Designing a small binder for NirD

The target is NirD, the small subunit of a bacterial nitrite reductase. Its sequence is: MQFSQSIATTWITVCSLEDIIPNTGVCALVNDQQVAIFRVGQDQLYAIDNYDPFSKAYVLSRGIVGDRNGIPKVASPIYKQNFNLKTGECFDDSAVTIRTFAVQLIDNQVQIGLS

The site includes a strand running through Val26, Cys27, Ala28 and Leu29, a loop from Ser55 to Val59, the nearby Arg62 and Ile64, and a stretch from Pro77 to Lys80. It mixes hydrophobic side chains with exposed backbone and positive charges.

The binder is a 70-residue miniprotein with an N-terminal tail and three helices. It starts as: QINFTDDPKNLKIIKKNLKKDPEKAKELYEEQKKEFDELLSNKGKYLSEETKRFYFQLIKLMKEVYEEFQ

The predicted pose of the binder on its target:
Amino acid sequence: MQFSQSIATTWITVCSLEDIIPNTGVCALVNDQQVAIFRVGQDQLYAIDNYDPFSKAYVLSRGIVGDRNGIPKVASPIYKQNFNLKTGECFDDSAVTIRTFAVQLIDNQVQIGLS
Amino acid sequence: QINFTDDPKNLKIIKKNLKKDPEKAKELYEEQKKEFDELLSNKGKYLSEETKRFYFQLIKLMKEVYEEFQ
């Protein structure tokens, strides 16, 4: 559960939880934005921009999920930079942060919040 | 609703960028091939079939770019 304090004006249902294999990511197109959605363990969900600023390709959903000292992360499949799934911060370059999205699980449906 | 497939333009973008630096493409191919072969062998990594397919396509593309500039 992450930052329910954010004000999301529109929630968009993208899939059921079971559509995402645990410890993997999928990409959803939400209002013309490619959102990478990661399922960590049974029901922890994180959503980040699918755009990888290092490779300039929309590929982060295919990255390898892991953790660093208990902090969930994804490694980009191209040049392998690691992104903090909670914050969008790049562990390998402190000057780089990518957008995160509000995500929630309601009645087994995965929803992305846009504001 | 929304599909979960890869953006069809990704391989074109990656190929274009790799062609700008063919020596990097060779390094990426060799490293990625080795790491992916190890991941498949261990079965301990959580990879979906879609992710496996993506990596096979990526490795093939890196090899093609490297070989094109030989």

All structures and outcomes here are a model's predictions, and none is verified by experiment. Each trial is compared with the baseline, the best design up to that point. Replacements are always in the binder.

Trial 1. True or false: tryptophan in place of Tyr55 weakens binding.

Prediction: False, the modelled binding is stronger. Both side chains, in helix 3, lie against the target's Ile64 and Pro77 and hydrogen-bond to the backbone of its Arg62. The larger indole probably covers this hydrophobic patch more fully while still donating a hydrogen bond. The binder's Phe4 also shifts, losing a backbone bond to the target's Arg62 and meeting Cys27, Leu29 and Gln34. Trp55 joins the baseline.

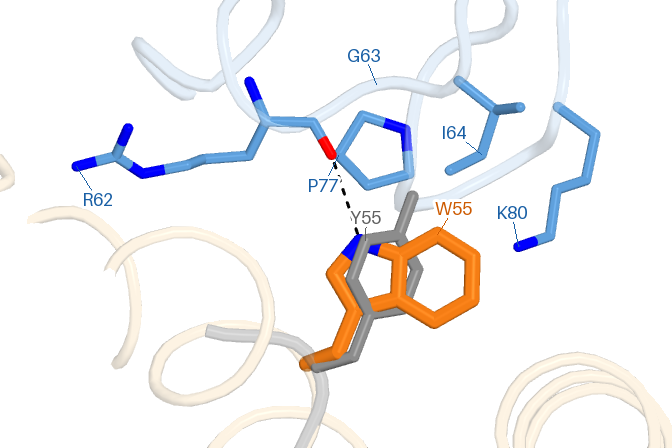
Tryptophan in place of Tyr55 near Arg62, Ile64 and Pro77, with the old side chain gray, the new one orange and target residues blue. In every panel, a dashed line is a polar contact in that particular model; some don't hold up in repeat predictions, and the text doesn't count them.

Trial 2. Is tyrosine in place of Ile2 an upgrade on the baseline?

Prediction: No, it is a large downgrade. In the tail, isoleucine rests on the target's Cys15 and Val26, whereas tyrosine only grazes Val14 and Ala28. The long, polar-tipped ring seems unable to settle where the compact aliphatic group sits. Ile2 stays.

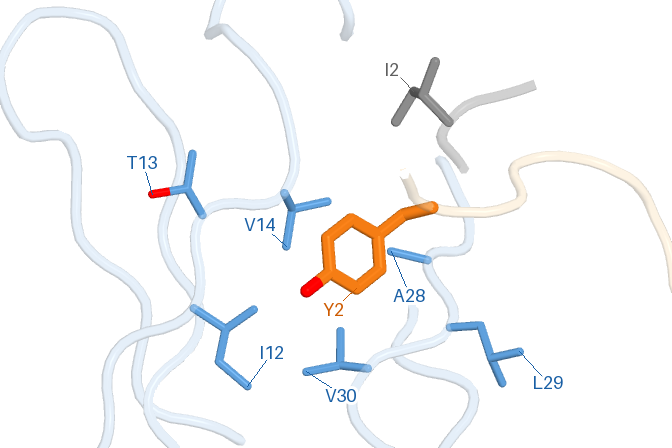
Tyrosine in place of Ile2 near the target's Val14 and Ala28, with the old binder laid onto the new pose.

Trial 3. Please check this version: with phenylalanine in place of Gln1, arginine in place of Asn10, proline in place of Leu18 and tyrosine in place of Gln32, is it a better binder?

Prediction: No, it is far poorer, and the model cannot place it reliably. In the baseline, Asn10 of helix 1 nestles against the target's Ala57 to Val59 and bonds to the Tyr58 backbone, while Gln32 of helix 2 bonds to Lys80 and the Pro77 backbone. Bulkier residues may not fit, and proline can disrupt a helix, but no single cause is isolated. All four are dropped.

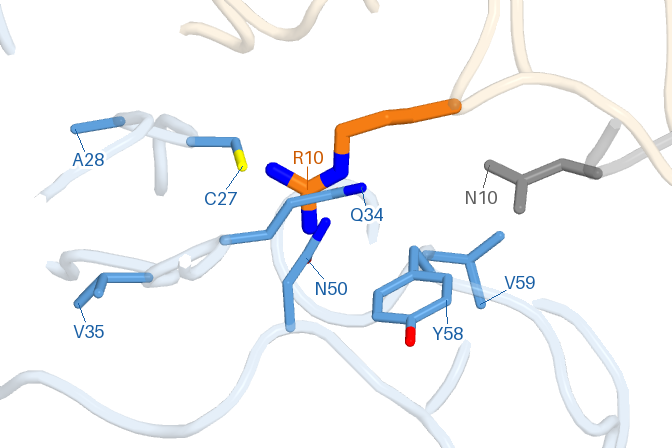
Arginine in place of Asn10 near the target's Tyr58 and Val59, with the variant laid onto the earlier pose.

Trial 4. True or false: asparagine in place of Trp55 weakens binding.

Prediction: True, and the expected loss is large. Asparagine just brushes the target's Arg62, giving up both the backbone hydrogen bond and the cover over Ile64 and Pro77. It is probably too short and polar for this patch. Trp55 remains.

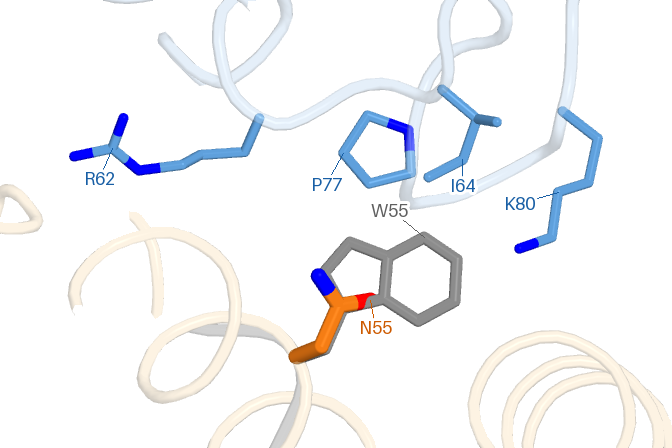
Asparagine in place of Trp55, with the target's Arg62, Ile64 and Pro77.

Trial 5. Is valine in place of Phe4 an upgrade?

Prediction: Yes, it is. Valine keeps the tail's contact with the target's Cys27 and Leu29 and trades Gln34 for Ala28. A small, beta-branched residue favors an extended backbone and may lie more neatly along this strand. Val4 is carried forward.

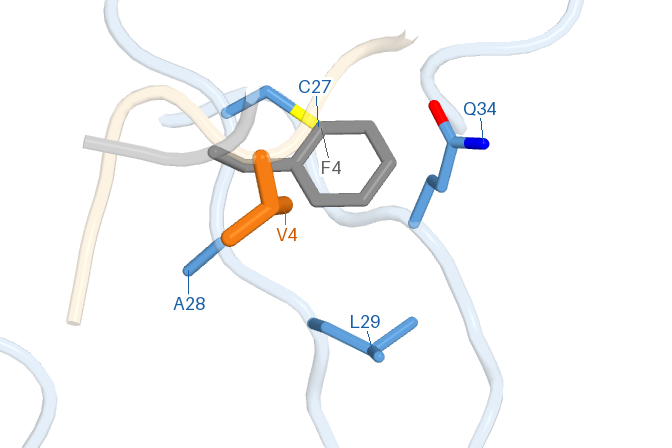
Valine in place of Phe4 beside the target's Cys27, Ala28, Leu29 and Gln34.

Trial 6. Could you check whether asparagine in place of Gln1 makes a better binder?

Prediction: It makes a poorer one. Either residue, at the tip of the tail, only skims the target's Val14 and Cys27 to Leu29, so the contacts do not explain the loss. Gln1 stays.

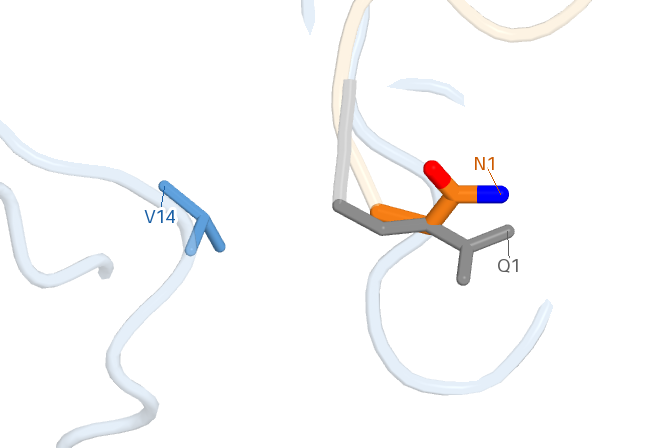
Asparagine in place of Gln1 near the target's Val14.

Trial 7. True or false: with Val4 now present, tyrosine in place of Trp55 weakens binding.

Prediction: True, by a wide margin. Tyrosine still bonds to the backbone of the target's Arg62 and meets Ile64 and Pro77. Nearby, the binder's Phe54 loses the target's Ile78, while its Leu58 gains Pro77. These modest shifts hardly account for so large a drop, but its direction agrees with trial 1, suggesting that the broader ring fits best. The baseline keeps tryptophan.

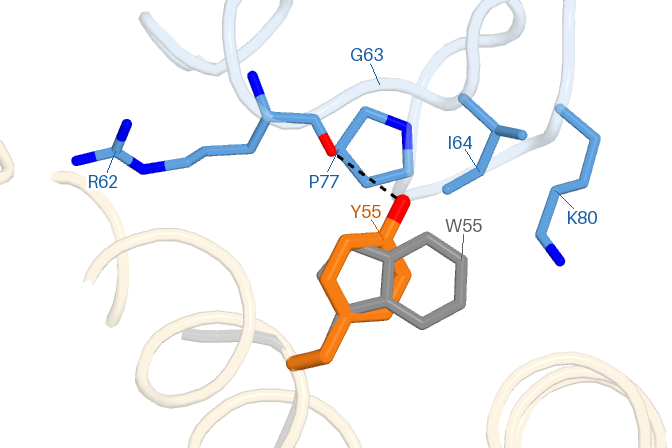
Tyrosine in place of Trp55 among the target's Arg62, Ile64 and Pro77.

Trial 8. Is it an upgrade to combine tryptophan in place of Gln1, methionine in place of Ile2, threonine in place of Glu50 and histidine in place of Phe54?

Prediction: No, it is a steep downgrade, with no dependable binding arrangement. The baseline's Phe54 spans the target's Val59, Arg62, Pro77 and Ile78, and its Ile2 meets Cys15, Asp19 and Val26. Altering both hydrophobic anchors could be costly, although their effects cannot be separated from the other replacements. None is kept.

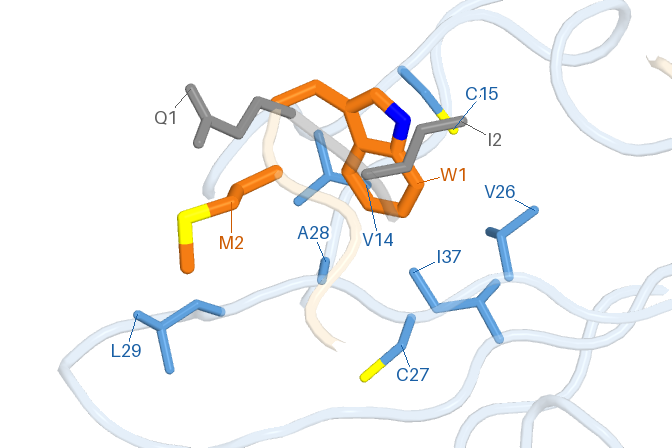
Tryptophan in place of Gln1 and methionine in place of Ile2, near the target's Cys15 and Val26 to Leu29.

Trial 9. Please check valine in place of Asn3: is this a better binder?

Prediction: No, it is much poorer. The backbone hydrogen bond to the target's Cys27 survives, and the new valine leans on Cys27, Ala28 and Leu29. However, the binder's Val4 loses those same contacts. Val3 appears to displace its neighbor instead of adding to the interface, and it is discarded.

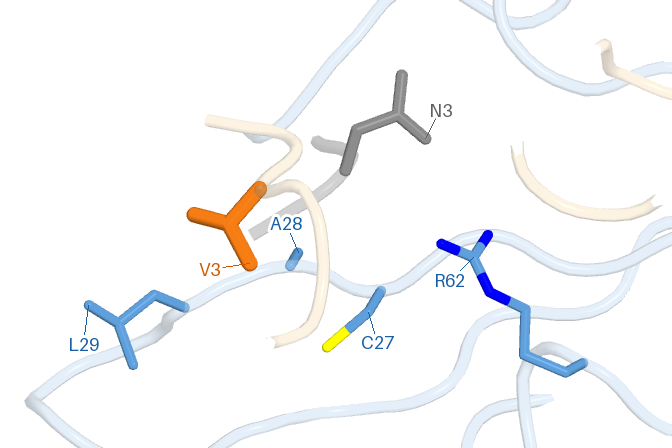
Valine in place of Asn3, with the target's Cys27, Ala28, Leu29 and Arg62.

Trial 10. True or false: glutamine in place of Ser48 weakens binding.

Prediction: False, the computed binding hardly shifts. From the loop before helix 3, serine only approaches the target's Ile21 and Thr24. Glutamine reaches Ile21 and Val26 and hydrogen-bonds to Thr24 and the Asp19 backbone, while the binder's Gln32 loses its bond to the target's Lys80. New polar bonds may merely repay the cost of shedding water. The baseline is unchanged.

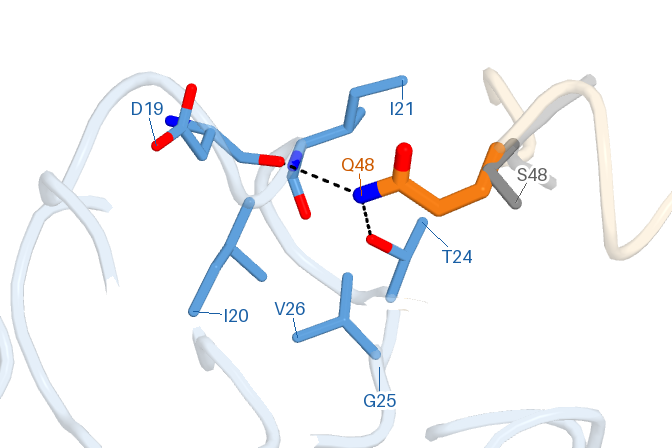
Glutamine in place of Ser48 near the target's Asp19, Ile21, Thr24 and Val26.

Trial 11. Are serine in place of Asn17, methionine in place of Leu28, glutamine in place of Tyr46 and arginine in place of Met62 together an upgrade?

Prediction: No, they are a large downgrade, and the binder's position becomes uncertain. In the baseline, Leu28 rests on the target's Tyr79, Tyr46 rests on Asn23, and Met62 lies at the fringe of Ile78. A charge near that isoleucine could be unwelcome, but any of the four may contribute. The set is dropped.

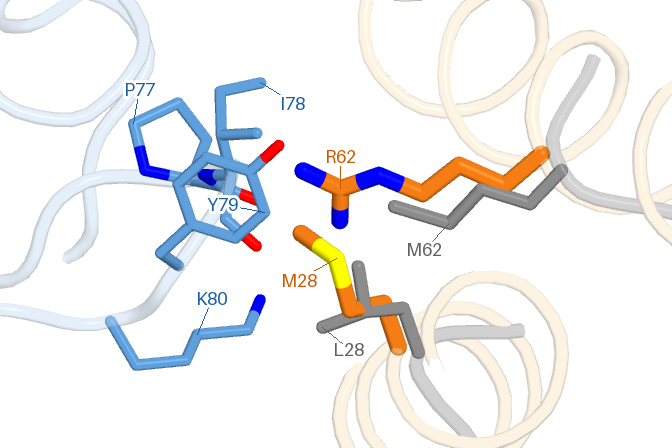
Methionine in place of Leu28 and arginine in place of Met62 near the target's Ile78 and Tyr79, with the variant laid onto the earlier pose.

Trial 12. Could you check whether aspartate in place of Asn3 makes a better binder?

Prediction: It makes a far poorer one. Aspartate keeps the backbone bond to the target's Cys27 but forms no salt bridge, and the binder's Asp7 loses its own with the target's Arg62. In this setting the added charge seems to disturb an existing pairing without supplying another. Asn3 stays.

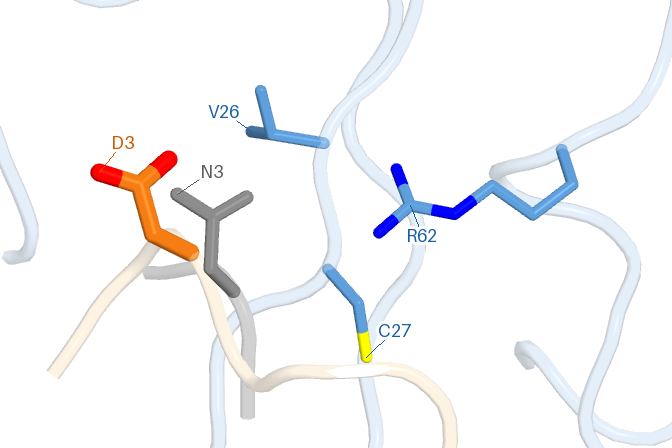
Aspartate in place of Asn3 near the target's Cys27 and Arg62.

Trial 13. True or false: aspartate in place of Asn3, threonine in place of Gln32, glycine in place of Leu47 and methionine in place of Ser48 together weaken binding.

Prediction: False, the modelled binding is stronger. Asp3 now forms a salt bridge with the target's Arg62 while holding the Cys27 backbone. Thr32 keeps the hydrogen bond to Lys80 but not to Pro77, Met48 settles against Val26, and Gly47, like the leucine before it, makes only glancing contact. The binder's Thr5 also gains a bond to the target's Gln34.

Since Asp3 alone fares badly, its value apparently depends on its companions, perhaps through a small change in how the binder sits. No one replacement can take the credit, and all four enter the baseline.

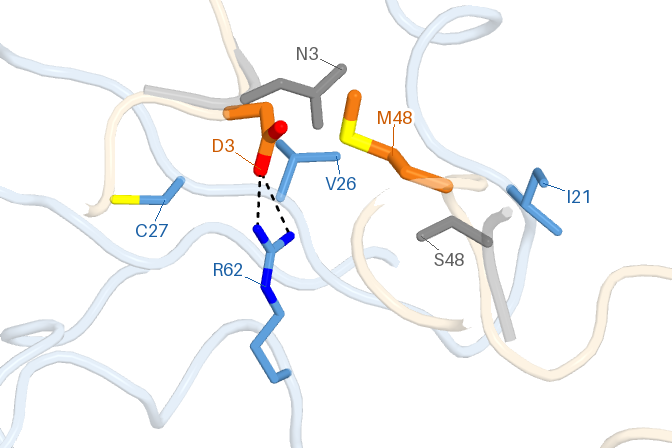
Aspartate in place of Asn3 and methionine in place of Ser48, with the target's Val26, Cys27 and Arg62.

Trial 14. Is tyrosine in place of Leu39 an upgrade?

Prediction: No, it is a downgrade. Leucine in helix 2 lies against the target's Ile64, whereas tyrosine finds no lasting partner. The binder's Thr5 and Leu18 also lose the target's Gln34 and Tyr79, respectively. The rigid ring probably fits this spot less well. Leu39 stays.

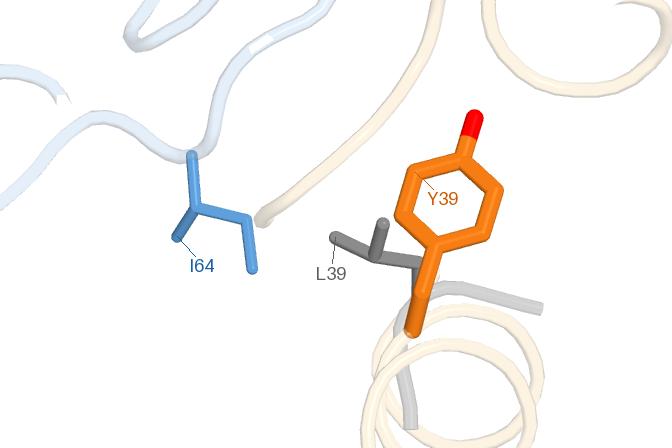
Tyrosine in place of Leu39 near the target's Ile64.

Trial 15. Please check this version: with isoleucine in place of Gln1, asparagine in place of Leu28, methionine in place of Glu50 and alanine in place of Leu58, is it a better binder?

Prediction: No, it is much poorer. Ile1 gains the target's Cys15 and a backbone bond to Leu29, Met50 meets Arg62, and Asn28 still touches Tyr79. But Ala58 largely uncovers Pro77 and Ile78, and the binder's Val4 loses its backbone bond to the target's Cys27. These losses may outweigh the gains, though no replacement is isolated. None is kept.

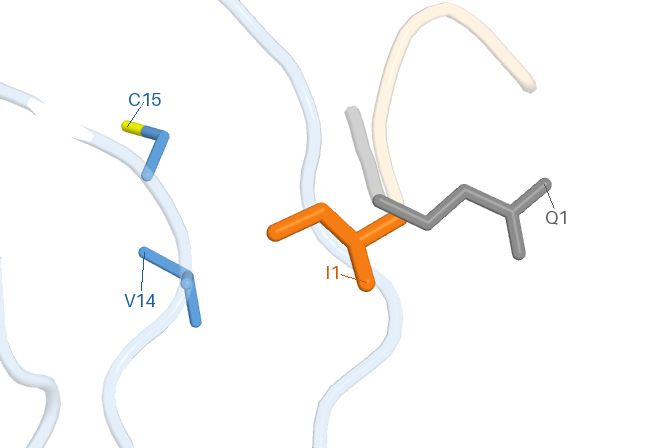
Isoleucine in place of Gln1 beside the target's Val14 and Cys15.

Trial 16. True or false: arginine in place of Lys24 weakens binding.

Prediction: True, the expected binding is weaker. Lysine in helix 2 has no consistent contact with the target, and arginine only grazes Tyr79. The charge is the same, and the contacts offer no clear reason for the loss. Lys24 stays.

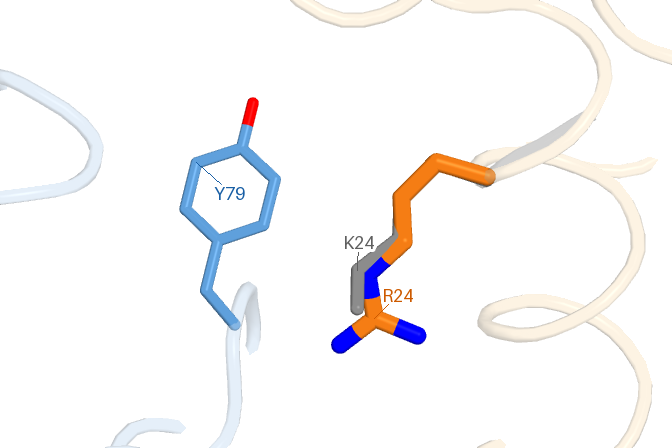
Arginine in place of Lys24 near the target's Tyr79.

The best design is that of trial 13, carrying Asp3, Val4, Thr32, Gly47, Met48 and Trp55. It is predicted to bind far better than the start, and its interface is modelled with confidence. Its sequence is: QIDVTDDPKNLKIIKKNLKKDPEKAKELYEETKKEFDELLSNKGKYGMEETKRFWFQLIKLMKEVYEEFQ

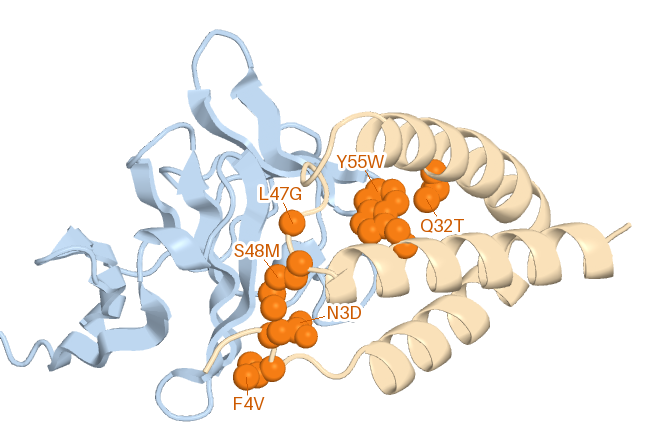
The final complex, with the target pale blue, the binder pale orange and side chains that differ from the start as orange spheres.

The predictions favor a binder with hydrophobic cover over the target's Val59, Ile64, Pro77 and Ile78. The clearest preference is tryptophan at binder position 55, which also bonds to the target's Arg62 backbone. Leu39 supports it, as do Phe54 and Leu58, though those two are changed only in groups. Along the target's Val26 to Leu29 strand, the predictions favor an extended tail with backbone hydrogen bonds and compact aliphatic side chains at positions 2 and 4.

Polar residues complete the modelled interface. The binder's Asn10 bonds to the target's Tyr58 backbone, Thr32 and Glu35 engage Lys80, and Asp3 and Asp7 pair with Arg62, although Asp3 is favored only alongside its companion replacements. The predictions argue against aromatic rings at positions 2, 4 and 39, valine at position 3, and smaller side chains at position 55. They also show that extra contacts need not help, especially when existing ones are lost in exchange.